Q: Which surface of the target does the binder cover? The target is a GNAT family N-acetyltransferase from Thermomonosporaceae, possibly just one domain of it, and the binder is a nanobody.

Target sequence: MGDDQRSWTGPGGLRVTAVRLTGAHRVWAEFAGVRGESALLATRDGAFVGRGYYPSVAELGEVIDLAELRMR

Starting nanobody: QVQLQESGGGLVQPGGSLRLSCAASGFTFSSYSMYWVRQAPEKGLEWVSTISPNGDETYYKESVKGRFTVSRDNAKNTLYLQMNSLKPEDAAQYYCATGYYSPSGKPTTYRGQGTQVTVSS

Backbone model:
């Protein structure tokens, strides 16, 4: 709960989750061109937003308004 | 049984155009975001484009913006990729893909067998 995995919510059913790239997350991250051990996953009502997986907050911020996110 | 079948690939000259199609069955197509991804030798998988379930949001890899257009026809369960101004670096096996994330489960992924796009110099 602390710093193991974090998530944020935003308007319109937006959810951002910090995920480890294992299992199905690894497969989707590779489709999204994201390598490494972790990524930010963005969904709106279960559907991926843009690439879905983002390697950094900076790249995510190019697609969504980070100021509208709230933790948990 | 989810099925995705790509078609429309072929050999074109640089500057040419192709329109790829992806026929979907076995799921409620209109409820899912759809993706185009591609794989060239020595490059690994590369994201190309995403389109939202109702088709009103589209996203593109920077190098294809202005040249490629993704669209969908939910009545025909078909995804399209119009590729214009093709370059040698666009040559790849192109796949359509889908999936979703649920808070109660892990992401689920599906993709087709792909269709080959070859751009001769």
């Amino acid at each position: 709960m602390g710093d193991d995995q974090r998530s944020w919510t935003g308007p319109g059913g937006l959810r951002v989750t910090a995920v480890r790239l294992t299992g199905a997350h690894r497969v989707w991250a590779e489709f999204a061109g994201v390598r490494g051990e972790s990524a930010l996953l963005a969904t709106r009502d279960g559907a991926f937003v843009g690439r879905g997986y983002y390697p950094s907050v900076a790249e995510l911020g190019e697609v969504i308004d980070l100021a509208e996110l709230r933790m948990r | 049984q989810v099925q995705l079948q790509e078609s429309g690939g072929g050999l074109v000259q640089p500057g040419g155009s192709l329109r790829l199609s992806c026929a979907a069955s076995g799921f409620t197509f209109s409820s899912y975001s759809m993706y185009w991804v591609r794989q060239a030798p020595e490059k690994g998988l590369e994201w190309v484009s995403t389109i939202s379930p109702n088709g009103d949001e589209t996203y593109y890899k920077e190098s294809v913006k202005g040249r490629f257009t993704v669209s969908r026809d939910n009545a025909k369960n078909t995804l399209y990729l119009q590729m214009n101004s093709l370059k040698p670096e666009d040559a790849a096996q192109y796949y359509c893909a889908t999936g979703y994330y649920s808070p109660s489960g892990k992401p689920t992924t599906y993709r087709g067998q792909g269709t080959q796009v070859t751009v001769s110099s």

A: The site spans helices, strands and neighboring loops, with a mix of aromatic, aliphatic and polar residues. All structures and mutation effects here are computed, not measured. Nanobody residues are numbered sequentially, without an antibody scheme, and each mutant is compared with the parent, the best design so far.

Q: Is the G99A mutant predicted to be a stronger binder?

A: No, it is predicted to be weaker. The mutation adds a methyl group in CDR3, but neither design can be placed reliably on the target, so contacts cannot explain the difference. The starting design stays the parent.

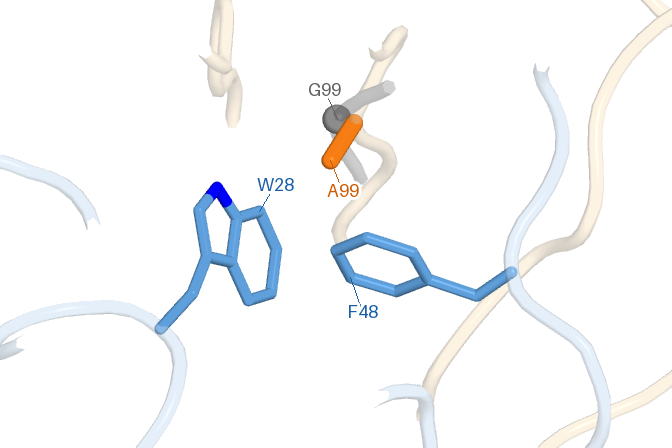
G99A is shown with target W28 and F48, with the old side chain in gray, the new one in orange and target residues in blue. Each close-up shows one of several predicted models, with close polar atoms joined by dashes; the text counts only contacts that most of the models share.

Q: Tighter or looser predicted binding after P107F+T109D?

A: Tighter, and the modelled complex now has a well-defined arrangement. In CDR3, F107 lies against target A24, H25, W28 and F48, while D109 touches and hydrogen-bonds to target W28. A phenyl ring plausibly suits this aromatic patch, though the gain belongs to the pair. Both mutations carry forward.

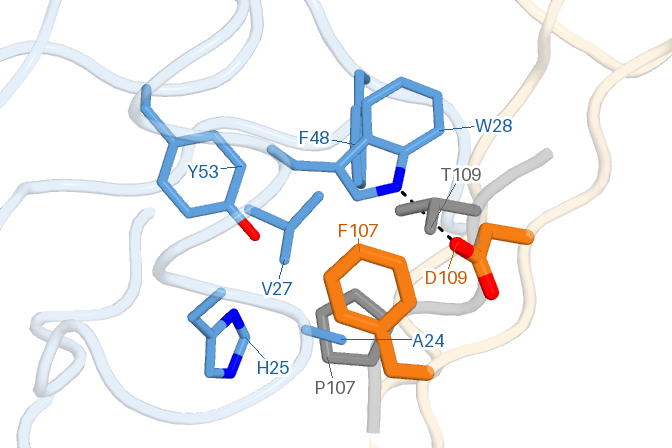
P107F+T109D is shown with target A24, H25, W28 and F48.

Q: Does Y100E make the nanobody bind better in the prediction?

A: No, predicted binding is far worse. The parent's Y100, in CDR3, rests against target G46, and the mutant has no dependable placement. A broad ring may cover that glycine's backbone better than a flexible, charged glutamate can.

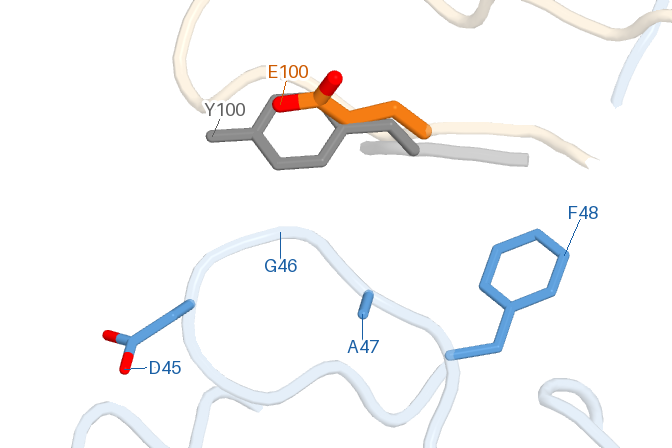
Y100E is shown with target D45, G46, A47 and F48.

Q: Is Y100D+Y101V expected to be a stronger binder?

A: No, it is expected to be much weaker. The parent's Y101 contacts target T17, H25 and L41, and its backbone hydrogen-bonds to that of target G46. Removing both CDR3 rings probably strips away useful packing, although the mutant's position is uncertain.

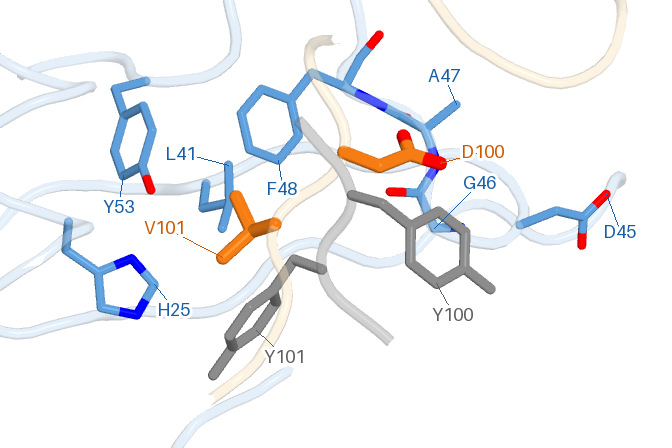
Y100D+Y101V is overlaid on the parent's pose, with target H25, L41, G46 and F48.

Q: Should I expect tighter or looser binding after T50Y?

A: Much looser, by prediction. The nanobody's T50, in CDR2, sits against the target's G50. Tyrosine may be too bulky for such a close approach, but there is no trustworthy mutant complex to confirm a clash.

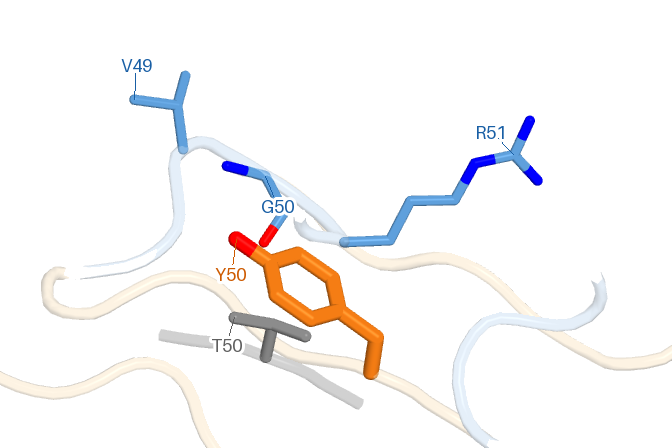
T50Y is shown with target V49, G50 and R51.

Q: Does F107V improve predicted binding?

A: No, it lowers it, and the docking becomes uncertain. Valine is hydrophobic too, but it is short and probably cannot span target A24, H25, W28 and F48 as the ring does. Since the nanobody keeps D109, this supports a contribution from F107 itself.

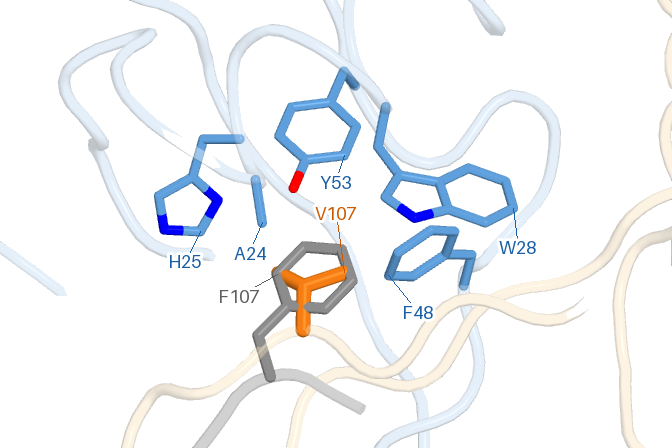
F107V is shown with target A24, H25, W28 and F48.

Q: Is T50E+Y101T a stronger binder as modelled?

A: No, it is modelled as far weaker, with no settled position. It puts a charge where the parent meets target G50 and removes the ring that reaches target T17, H25 and L41. Either change could be responsible.

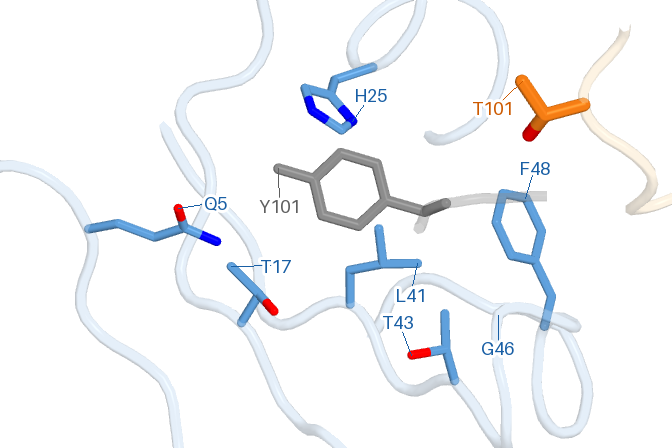
Y101T is shown in the mutant overlaid on the parent's pose, with target T17, H25, L41 and G46.

Q: Tighter or looser in the prediction after Y59M+Y101I?

A: Far looser is the prediction. The parent's Y59, in CDR2, touches target G50, so both mutations replace contacting rings with nonaromatic side chains. Hydrophobic character alone may not be enough, but the mutant's geometry is unresolved and the two effects cannot be separated.

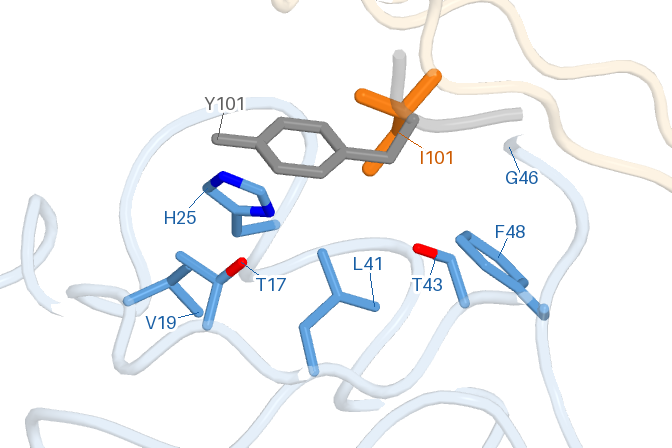
Y101I is shown with target T17, H25, L41 and G46.

Q: Does S33P make computed binding any better?

A: No, it comes out worse. S33, in CDR1, hydrogen-bonds to the backbone of target F48. Proline has neither a hydroxyl nor a backbone NH to donate, and it constrains the loop, which may be why no clear binding mode emerges.

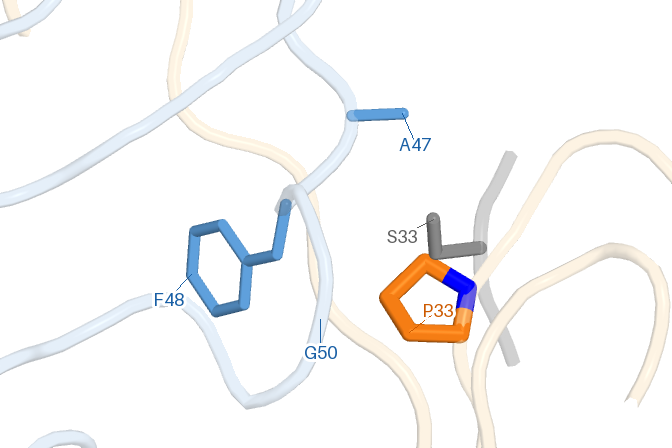
S33P is shown with target A47, F48 and G50.

Q: Is the Y100N mutant predicted to bind more strongly?

A: No, more weakly, and its placement is unreliable. Asparagine is neutral, so charge alone seems unlikely to explain the losses at this position. Like glutamate and aspartate, it lacks the ring that covers target G46.

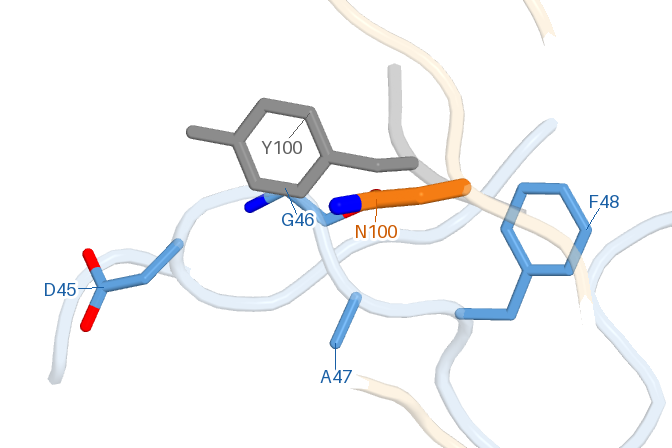
Y100N is shown with target D45, G46, A47 and F48.

Q: Does D109W tighten or loosen the modelled binding?

A: It loosens it, leaving the modelled complex poorly defined. Tryptophan might seem a natural partner for target W28, but it is much larger than aspartate and gives up the carboxylate. A small hydrogen-bond acceptor appears to fit better.

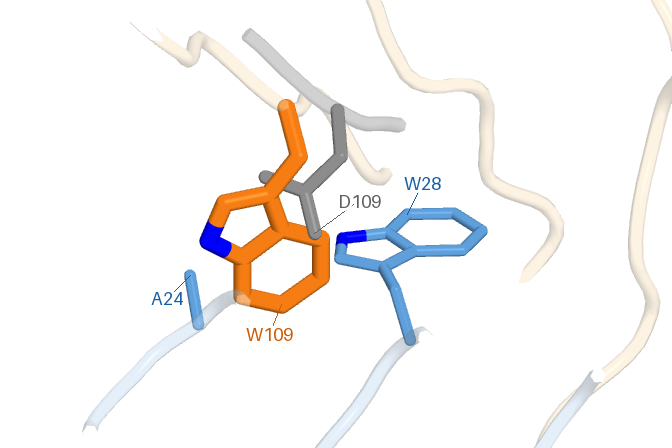
D109W is shown with target A24 and W28.

Q: Is S33L expected to help the nanobody bind?

A: No, expected binding drops sharply. Leucine puts nonpolar bulk where serine bonds to the backbone of target F48. The mutant cannot be positioned with confidence, but together with proline it suggests a need for a small polar residue here.

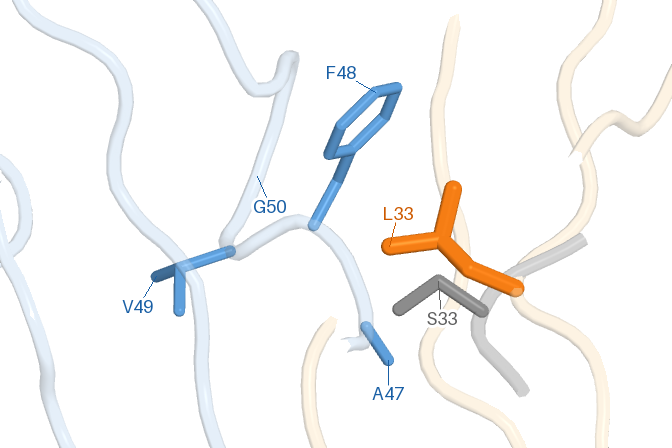
S33L is shown with target A47, F48, V49 and G50.

Q: On the current parent, which still carries just P107F+T109D, is G99A a stronger predicted binder?

A: Yes, it is predicted to be far stronger, and it becomes the parent. G99 only grazes target W28, G46, A47 and F48, whereas alanine nestles against W28 and F48. The gain comes despite nanobody Y35 losing a hydrogen bond to the backbone of target G50. The same mutation hurts the starting design, so the methyl probably helps only once P107F+T109D establishes an interface with a gap to fill.

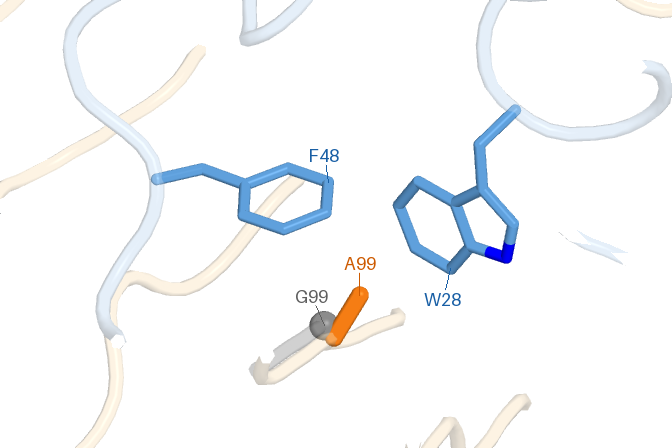
G99A is shown with target W28 and F48.

Q: Tighter or looser predicted binding after F107L+D109F?

A: Looser. In the model, L107 keeps target A24 and F48 but loses H25 and W28, while F109 touches target W28 without a hydrogen bond. Elsewhere, nanobody Y35 gains a hydrogen bond to the backbone of target F48, and nanobody W47 and Y101 reach target G50 and T43, respectively. These additions apparently do not make up for the losses.

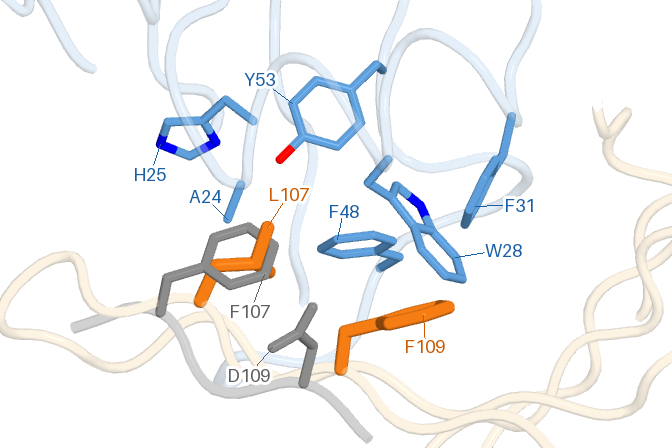
F107L+D109F is shown with target A24, H25, W28 and F48.

Q: Does Y35I make the nanobody bind better as modelled?

A: Yes, predicted binding rises greatly, and this mutant is the new parent. At this CDR1 position, isoleucine keeps tyrosine's contacts with target W28 and F48 but gives up its hydrogen bond to the backbone of target R51. Nanobody W47 now meets target G50, and nanobody Y59 meets target V49. The smaller side chain may let the surrounding surfaces settle closer together.

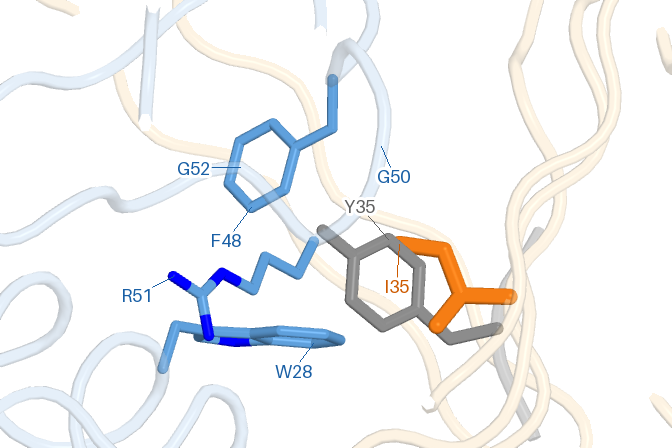
Y35I is shown with target W28, F48, G50 and R51.

Q: Is Y59Q+F107M computed to be a stronger binder?

A: No, it is computed to be far weaker. Q59 still touches target G50 and adds a hydrogen bond to its backbone, but loses target V49 and V63. M107 holds target A24 and F48 but not H25 or W28, and nanobody A97 also loses target W28. The new bond seems a poor trade for that much packing.

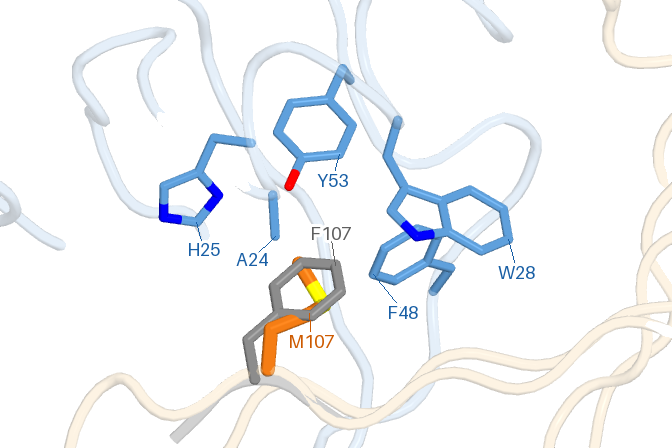
F107M is shown with target A24, H25, W28 and F48.

Q: Should binding be tighter or looser after I35V?

A: The prediction is looser. Valine, one carbon smaller, still touches target W28 but no longer reaches F48. Between tyrosine and valine, isoleucine appears to offer the best-fitting size.

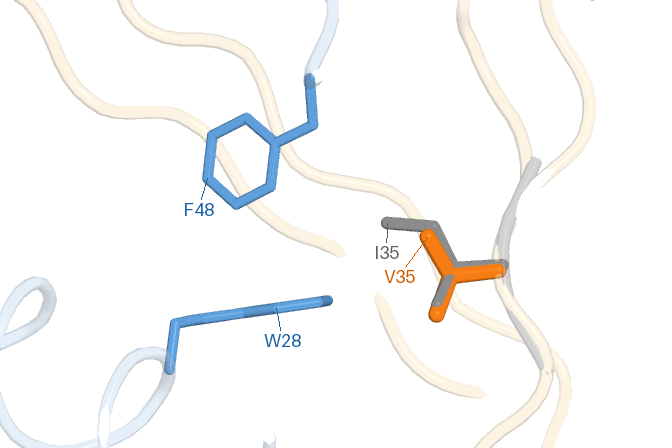
I35V is shown with target W28 and F48.

Q: Does A99I improve predicted binding?

A: No, it makes it far worse. Isoleucine contacts target W28 and F48 just as alanine does, but nanobody I35 loses touch with target W28. The extra bulk probably disturbs its neighbor in a space that suits a methyl group.

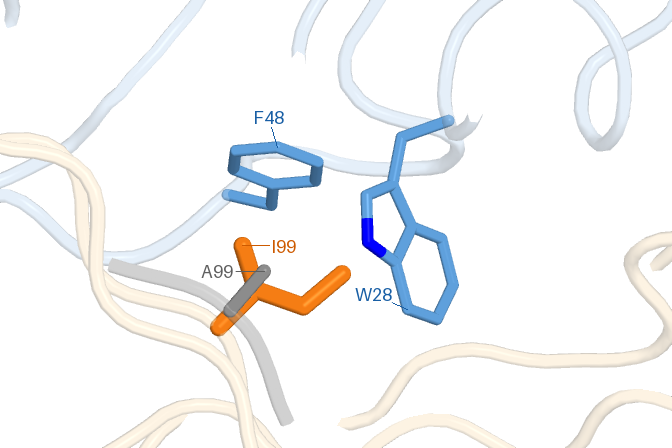
A99I is shown with target W28 and F48.

Q: Which design is best overall?

A: The one carrying Y35I+G99A+P107F+T109D. It is predicted to bind far better than the starting nanobody, with a confidently modelled interface.

Final sequence: QVQLQESGGGLVQPGGSLRLSCAASGFTFSSYSMIWVRQAPEKGLEWVSTISPNGDETYYKESVKGRFTVSRDNAKNTLYLQMNSLKPEDAAQYYCATAYYSPSGKFTDYRGQGTQVTVSS

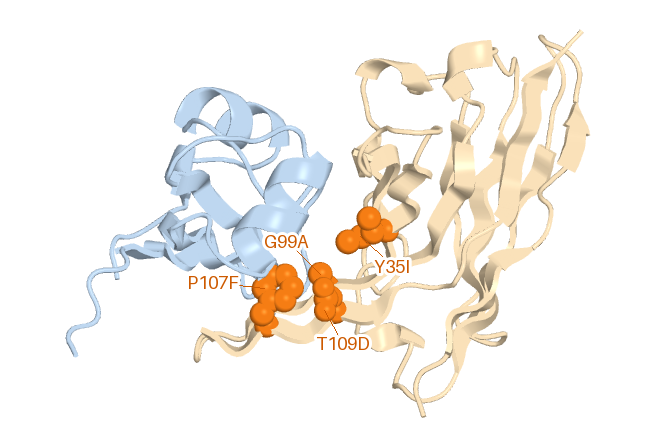
The whole final complex is shown with the target in pale blue, the nanobody in pale orange and the side chains of Y35I+G99A+P107F+T109D as orange spheres.

Q: What does this target want from a binder?

A: The predictions favor closely fitted packing around target W28 and F48. On the nanobody, that means an aromatic ring at 107, a medium aliphatic side chain at 35, a small hydrogen-bond acceptor at 109 and, with F107 and D109 present, alanine at 99.

Along the target loop from G46 to G50, they favor keeping the nanobody's Y100 and Y101 rings, probably Y59 too, and small polar S33 and T50, which both hydrogen-bond to target backbone in the final model. The evidence for Y59 and Y101 comes only from paired mutations. Framework L45 and W47 also contact target F31, though no mutant tests them.

The predictions argue against extra bulk at nanobody positions 33, 50 and 109, proline at 33, isoleucine at 99, valine at 35, and replacing the rings at 100 or 107. Size appears to matter position by position, and a snug fit can be worth more than keeping a hydrogen bond.